# Mutations in a nanobody designed against a YlxP-like protein

An arginine on a helix of the target, a YlxP-like protein, sits in the middle of the site, flanked by acidic residues and close to a loop bearing a proline. The binder is a nanobody (VHH) of 112 residues.

Target sequence: MFIGIARFTLFLNDQPHSLKEKRSIVTKVREALKNRMQVSAAEVGLQDAWQRAAIGVACVSSDKKVAEKMLDEARRLVESFPQVEITEEERDVDAW

Starting nanobody sequence: EVQLVESGGGLVQAGGSLRLSCVASGITLGGHANAWYRQPPGNERDWVATITEVSTFYADSVKGRFTVSRDNAKNTLYLQMNSLEPEDTATYYCWDSKARIWGQGTLVTVSS

This is the structural model for those sequences.
């Protein structure tokens, strides 16, 4: 089986003026990934930055290409949120 | 020039249907994500639906009532809205993730 993981580093375009505003935007993205995709999703870094966040996702599949497609679709879903821009992606899909 | 133009909004009674269109020019839709958002009066823009190459995604409040689609030949994004409720009253905007642009919006008013 294959395990796909990705970390999306996000820049928050709306320039939130508080951690509360940032948390609301990040929560919407994380919940969309969790509830609409078959992936595990969590905020994994940059919690102290007002305009940046890091979200991690993980998935499993019997097929490497399917796992890669799931990570691609997760990226596309994140991109559909105008309040964030992906500035960096780290990804790995390994046999396990 | 790159732009998105929404149309199809209007006044409709609760339980009714509308089909919104978003015509793109200067860019080609598809291959990436497009989304519909809506802004109720006095509120923030809320996510409604997203379409990618292989999937569609919906907010819980519209799931089962709204359908997002794309027509590549017409370079147009659609939102079919059925069983409309007064809470669906908002200005609806389309979003293109590649160009990172909004349309101007189209107003939908649902009366009870």
């Amino acid at each position: 089986m294959f395990i796909g993981i990705a970390r999306f580093t996000l820049f928050l375009n709306d320039q939130p003026h508080s951690l509360k505003e940032k948390r609301s935007i990040v929560t919407k993205v994380r919940e969309a990934l969790k509830n609409r995709m078959q992936v595990s999703a969590a905020e994994v870094g940059l919690q102290d930055a007002w305009q940046r966040a890091a979200i991690g996702v993980a998935c499993v599949s019997s097929d490497k290409k399917v796992a890669e497609k799931m990570l691609d679709e997760a990226r596309r879903l994140v991109e559909s949120f105008p309040q964030v821009e992906i500035t960096e992606e780290e990804r790995d899909v390994d046999a396990w | 020039e790159v732009q998105l133009v929404e149309s199809g909004g209007g006044l409709v009674q609760a339980g009714g249907s509308l089909r919104l269109s978003c015509v793109a020019s200067g860019i080609t839709l598809g291959g990436h994500a497009n989304a519909w958002y809506r802004q109720p009066p006095g509120n923030e823009r809320d996510w409604v639906a997203t379409i990618t190459e292989v999937s569609t995604f919906y907010a819980d409040s519209v799931k089962g009532r709204f359908t997002v689609s794309r027509d590549n030949a017409k370079n147009t994004l659609y939102l079919q809205m059925n069983s409309l409720e007064p809470e669906d009253t908002a200005t609806y905007y389309c979003w293109d993730s590649k160009a990172r642009i909004w349309g101007q919006g189209t107003l939908v008013t649902v009366s009870s």

Target and binder are modeled together as a complex, and every structure and binding outcome here is a prediction, not a measurement. Residues are numbered sequentially along each chain, without an antibody numbering scheme.

In the starting model, the nanobody's CDR2 lies against target E73, R76 and L77 and extends to R36 and M37. CDR3 and nearby framework residues cover the target stretch from E79 to E85. All mutations are in the nanobody, and each design is made from, and compared with, the best design so far.

## 1. W95L

W95L in CDR3 makes predicted binding much weaker. The tryptophan rests against target S80 and P82, whereas the leucine variant has no reliable modeled position on the target. A broad aromatic ring is a good partner for proline, and leucine probably covers too little of that surface. W95 stays.

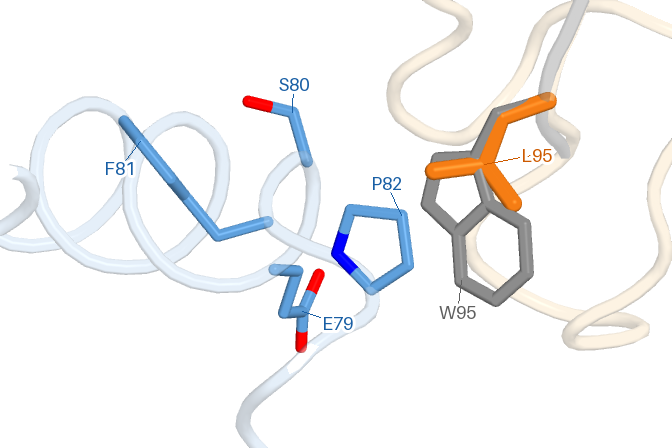
W95L laid onto the earlier design's pose near target E79, S80, F81 and P82, with the old side chain gray, the new one orange and target residues blue. Only one of the repeated predictions is pictured each time, with dashes for its possible hydrogen bonds; only those that persist from model to model count as bonds in the text.

## 2. A59Y

With A59Y in CDR2, predicted binding is weaker. The alanine only grazes target R36, and the tyrosine variant cannot be placed with confidence. The larger ring may disturb the region where neighboring nanobody D60 forms a salt bridge with R36. The alanine is kept.

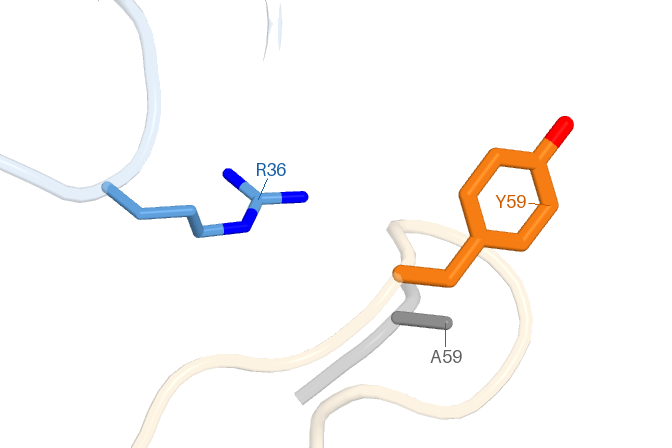
A59Y shown with target R36.

## 3. S97N

Predicted binding is much weaker after S97N in CDR3. Serine lies against target E79, but with asparagine no dependable complex emerges. Both side chains are polar and can donate hydrogen bonds, and the contacts do not explain so large a loss. S97 remains.

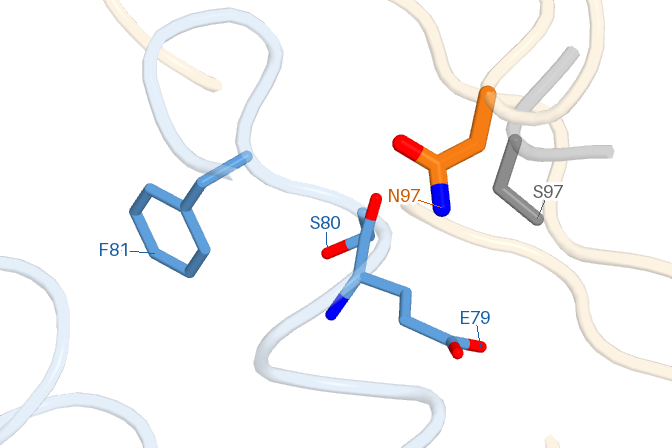
S97N shown with target E79, S80 and F81.

## 4. V54Y

V54Y in CDR2 gives stronger predicted binding. Valine touches target E73, while tyrosine keeps that contact and also reaches K69, a helical turn away. The ring plausibly helps by covering the hydrocarbon portions of these long, charged side chains. This becomes the best design so far.

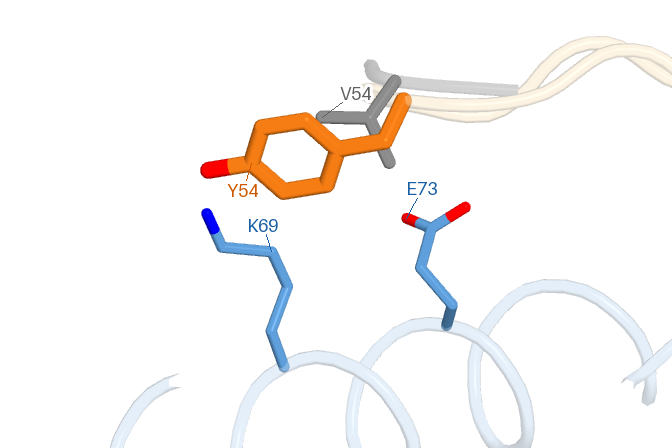
V54Y shown with target K69 and E73.

## 5. G31D

Adding G31D in CDR1 makes predicted binding stronger. Glycine has only a glancing contact with target R76, whereas D31 hydrogen-bonds to it through the nanobody backbone. Nearby, nanobody E53 now leans against R76 and forms a salt bridge with it, and Y54 extends to target D72. Nanobody T52 loses its hydrogen bond to E73.

The aspartate forms no salt bridge itself, so the benefit may be indirect: replacing a flexible glycine could settle the loops around the arginine. G31D is carried forward with V54Y.

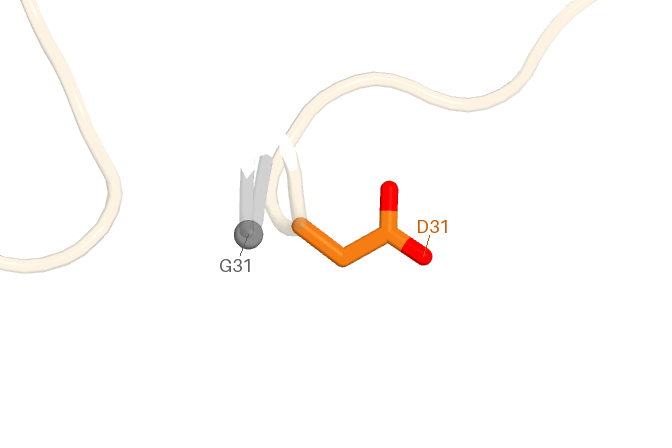
G31D, with no target residue close enough to be drawn.

## 6. W95V

The W95V design is predicted to bind much more weakly. In place of the tryptophan's contacts with target S80 and P82, there is no trustworthy arrangement of the complex. Valine, like leucine, is hydrophobic but small and nonaromatic, which suggests that hydrophobicity alone is not enough here. The mutation is dropped.

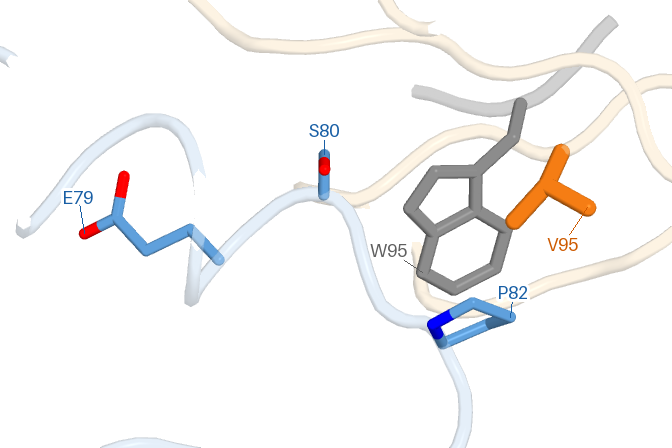
W95V shown with target E79, S80 and P82.

## 7. T52D

T52D in CDR2 leads to much weaker predicted binding. Threonine sits against target R76, and the aspartate variant finds no convincing placement. An acid might seem suited to the arginine, but target E73 is also close, and repulsion or the cost of burying a charge could outweigh the attraction. The design is not retained.

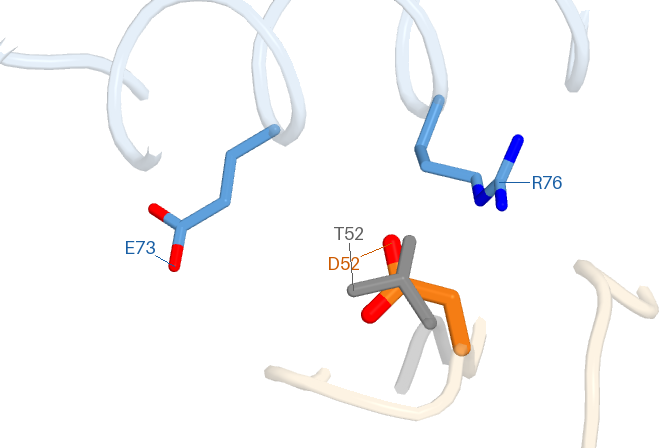
T52D shown with target E73 and R76.

## 8. T52S and S97Y

Together, T52S in CDR2 and S97Y in CDR3 leave predicted binding much weaker. The original residues touch target R76 and E79, respectively, but the double mutant's position is too uncertain to assign new contacts. This design alone cannot show whether one mutation or the combination is responsible. The best design so far is unchanged.

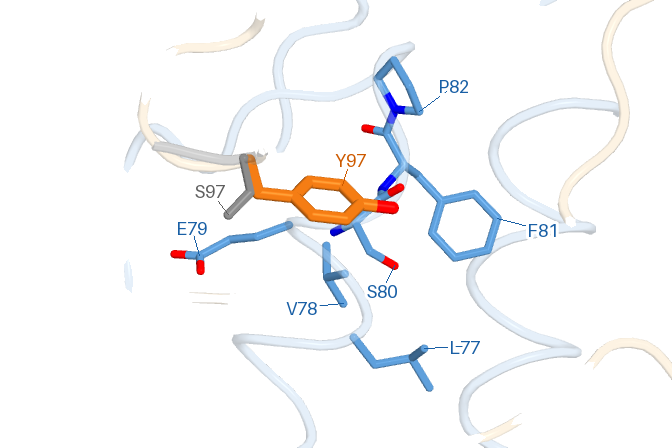
S97Y laid onto the earlier design's pose near target residues L77 through P82.

## 9. E53D and Y54E

Predicted binding is weaker with the CDR2 pair E53D and Y54E. The shorter D53 gives up the salt bridge and packing with target R76 and merely brushes E73. E54 gains a salt bridge with target K69 and still touches E73, but lacks the tyrosine's contacts with D72 and R76. Elsewhere in the nanobody, T52 regains its hydrogen bond to E73, while F57 loses contact with that residue.

Both mutations withdraw from R76, and the new charge pair apparently does not compensate. Their separate effects are unknown, and neither is kept.

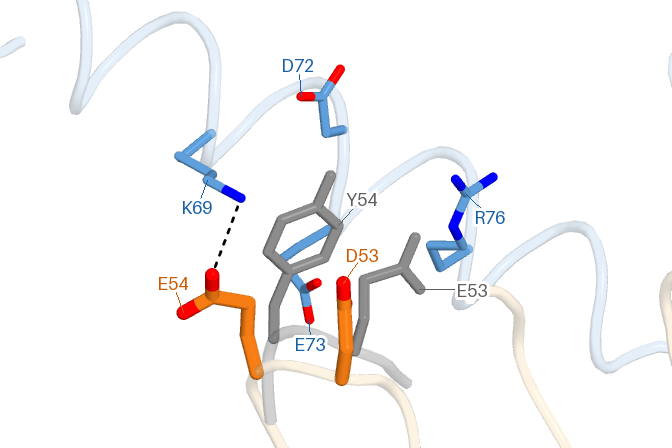
Y54E and E53D shown with target K69, D72, E73 and R76.

## 10. F57P

F57P in CDR2 results in much weaker predicted binding. Phenylalanine spans target R36, M37, E73 and L77, of which proline retains only R36. Nanobody S55 also loses its hydrogen bond to E73, although A33 gains contact with S80. Proline probably leaves the hydrophobic patch around M37 and L77 uncovered, and it may distort the backbone too. F57 stays.

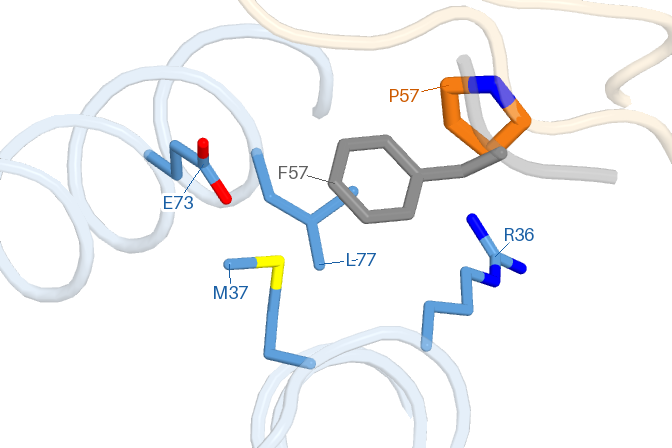
F57P shown with target R36, M37, E73 and L77.

## 11. T52Y

With T52Y, predicted binding is much weaker. Threonine fits against target R76, while the tyrosine variant yields no credible complex. The space between CDR2 and the target helix may be too tight for a ring. The mutation is discarded.

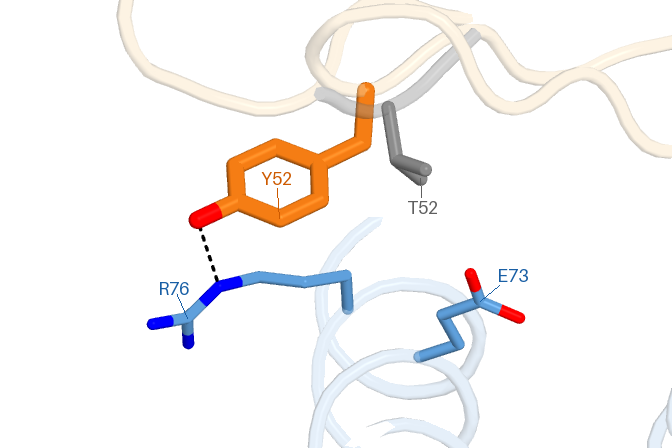
T52Y shown with target E73 and R76.

## 12. F57Y

F57Y leaves predicted binding about the same. Tyrosine keeps the contacts with target R36, E73 and L77 and adds a hydrogen bond to E73, but no longer touches M37. Nanobody A33 gains contact with S80, while hydrogen bonds are lost from T50 to S80, from S55 to E73 and from the Y58 backbone to R36.

Set beside the proline result, this suggests that the aromatic ring matters and that the added hydroxyl brings no net benefit. Phenylalanine is retained.

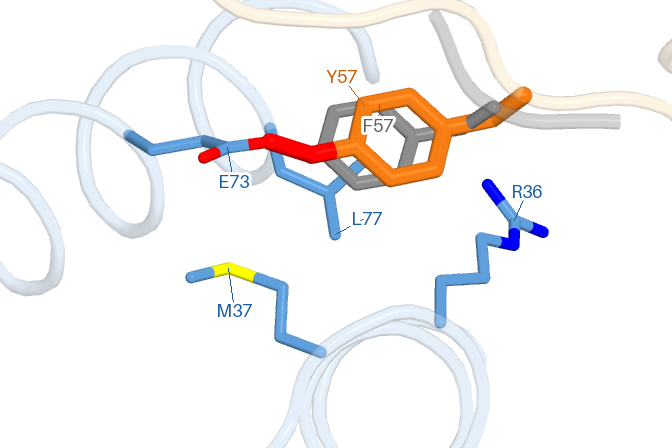
F57Y shown with target R36, M37, E73 and L77.

## 13. A35V and T52S

Combining A35V in CDR1 with T52S in CDR2 gives stronger predicted binding. Alanine scarcely reaches target S80, whereas valine fits against it. S52 preserves the threonine's contact with R76. Nanobody S55 trades its hydrogen bond to E73 for a packing contact, and E53 loses its packing against R76 but keeps the salt bridge.

Valine may fill a small gap while serine leaves more room beside the helix, but neither mutation is tested alone, so the gain belongs to the pair. Serine at 52, also present in design 8, is evidently tolerated in this setting. Both mutations join the best design so far.

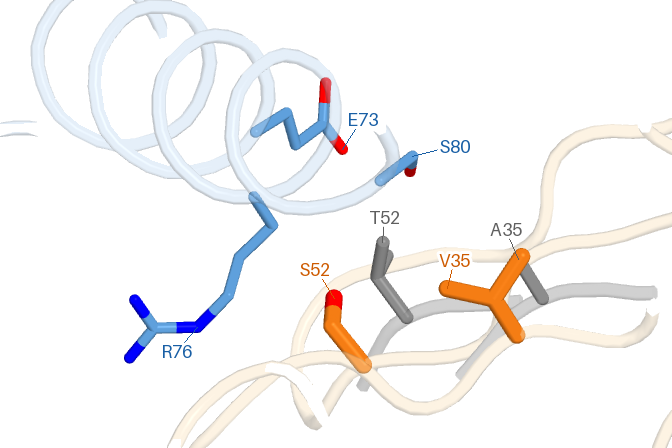
T52S and A35V shown with target E73, R76 and S80.

## 14. Y58K and S97Y

Predicted binding is essentially unchanged by Y58K in CDR2 together with S97Y. Y58 is by now only marginally in contact with target R36, and K58 hydrogen-bonds to it through the nanobody backbone. Y97 stays against target E79 but exchanges the serine's hydrogen bond to that residue for one to the backbone of I86. Nanobody A33 also gains contact with E79. These changes appear to balance, and neither mutation is adopted.

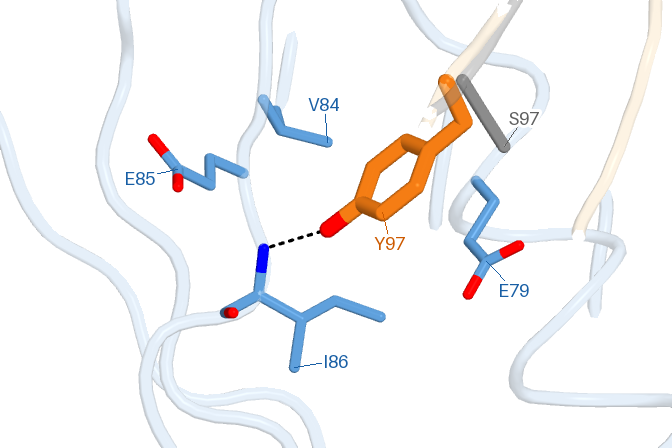
S97Y shown with target E79, V84, E85 and I86.

## 15. S97Y

On its own, S97Y produces about the same predicted binding. The hydrogen bond again moves from target E79 to the I86 backbone, the ring lies against E79 and E85, and nanobody A33 meets E79. The added surface may simply offset the lost bond.

Position 97 can therefore hold a large residue in this background. Each mutation of design 8 has now been tolerated in another setting, so that loss may depend on the combination or on the surrounding sequence. S97 is kept.

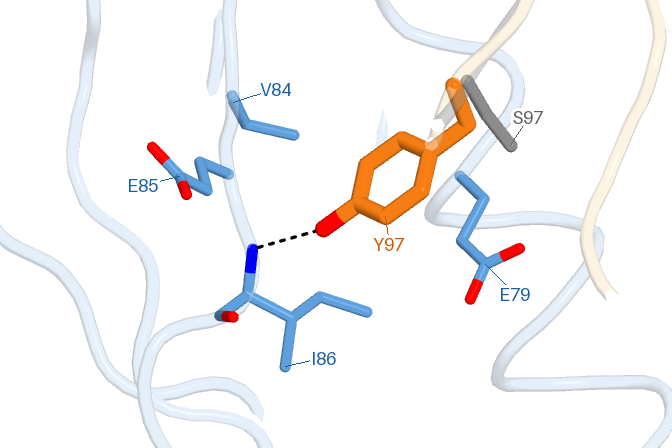
S97Y shown with target E79, V84, E85 and I86.

## 16. Y54R and W95E

The double mutation Y54R and W95E makes predicted binding much weaker. Y54 covers target D72, E73 and R76, and W95 rests on P82, but with both rings replaced the model settles on no reliable complex. The other substitutions at 95 make W95E a likely contributor, although the effect of Y54R cannot be separated from it. Both aromatic residues stay.

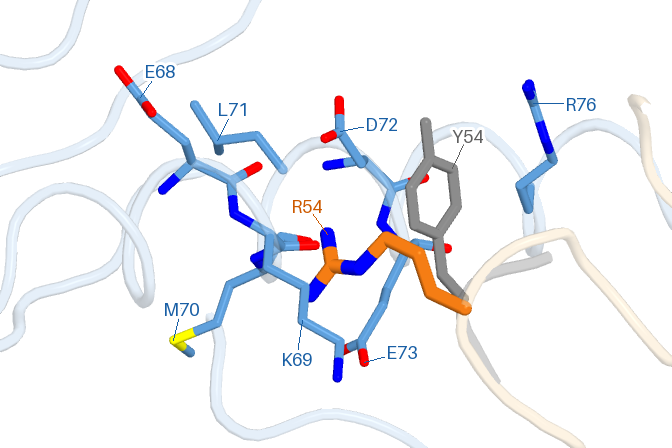
Y54R laid onto the earlier design's pose near target residues E68 through E73 and R76.

## 17. S55T and Y58T

S55T and Y58T, both in CDR2, make little difference to predicted binding. T55 touches target E73 much as serine does. T58 turns the tyrosine's faint contact with target R36 into a hydrogen bond from the nanobody backbone, which needs no particular side chain. The pair is not carried forward.

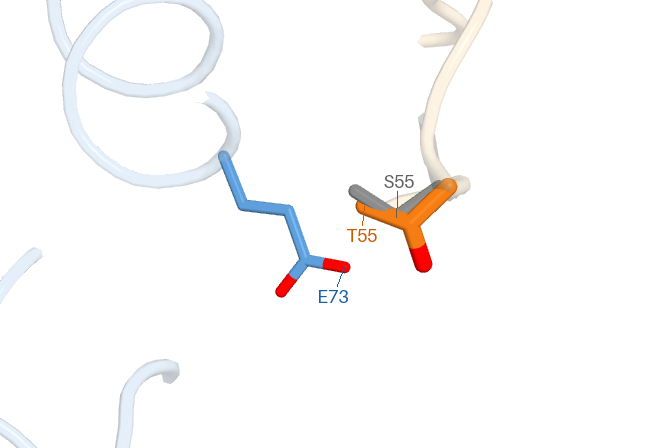
S55T shown with target E73.

## 18. Y58K

With Y58K alone, predicted binding holds about steady. The slight contact with target R36 again becomes a hydrogen bond through the nanobody backbone. Tyrosine, lysine and threonine give similar results, suggesting that this side chain contributes little to the interface. Y58 remains.

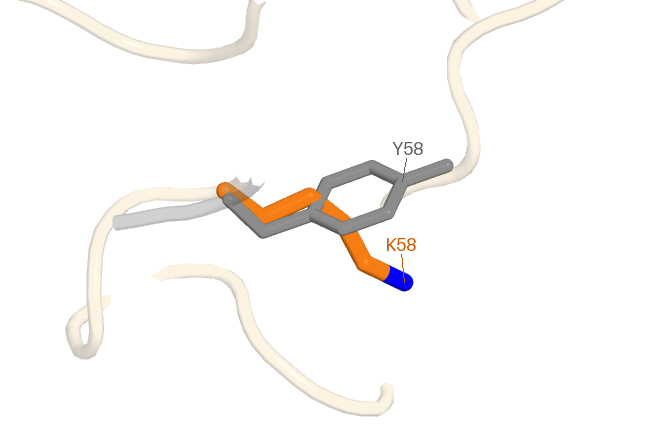
Y58K, with no target residue close enough to be drawn.

## The best design and what the target favors

Design 13 is the best overall, carrying G31D, A35V, T52S and V54Y. Its predicted binding is much stronger than that of the starting nanobody, and its interface is modeled with confidence.

Final nanobody sequence: EVQLVESGGGLVQAGGSLRLSCVASGITLGDHANVWYRQPPGNERDWVATISEYSTFYADSVKGRFTVSRDNAKNTLYLQMNSLEPEDTATYYCWDSKARIWGQGTLVTVSS

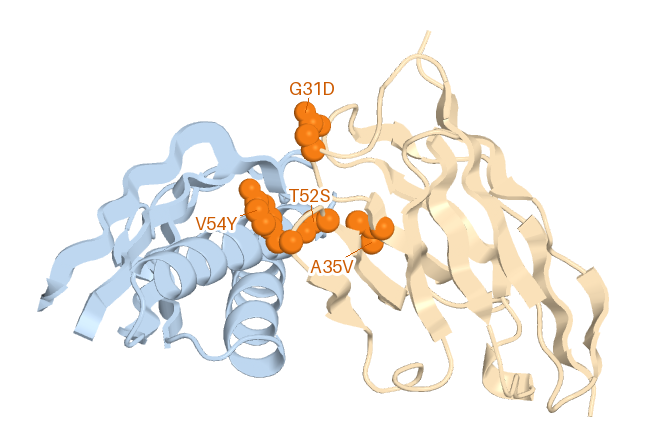
The whole final complex, with the target pale blue, the binder pale orange and side chains that differ from the start as orange spheres.

The predictions favor a binder that surrounds target R76. Nanobody E53 supplies a salt bridge, the D31 backbone supplies a hydrogen bond, and A33, S52 and Y54 fit around it. Position 52 appears to need a small, uncharged side chain.

Aromatic residues are favored at nanobody position 54, along target D72 and E73; at 57, over R36, M37 and L77; and at 95, where tryptophan meets P82 alongside framework Y37 and W102. Valine at 35, introduced with S52, suits the space beside target S80.

Polar contacts complete the modeled interface: nanobody T50 with target S80, S97 with E79, D60 with R36, and R100 with the backbone of P82 and V84. Of these, only position 97 is varied, and it accepts serine or tyrosine in the final background. Positions 55 and 58 tolerate the changes tried.

The predictions argue against smaller aliphatic residues at 95, proline at 57, aspartate or tyrosine at 52, tyrosine at 59 and asparagine at 97. They also disfavor giving up contact with target R76 in exchange for a salt bridge to K69.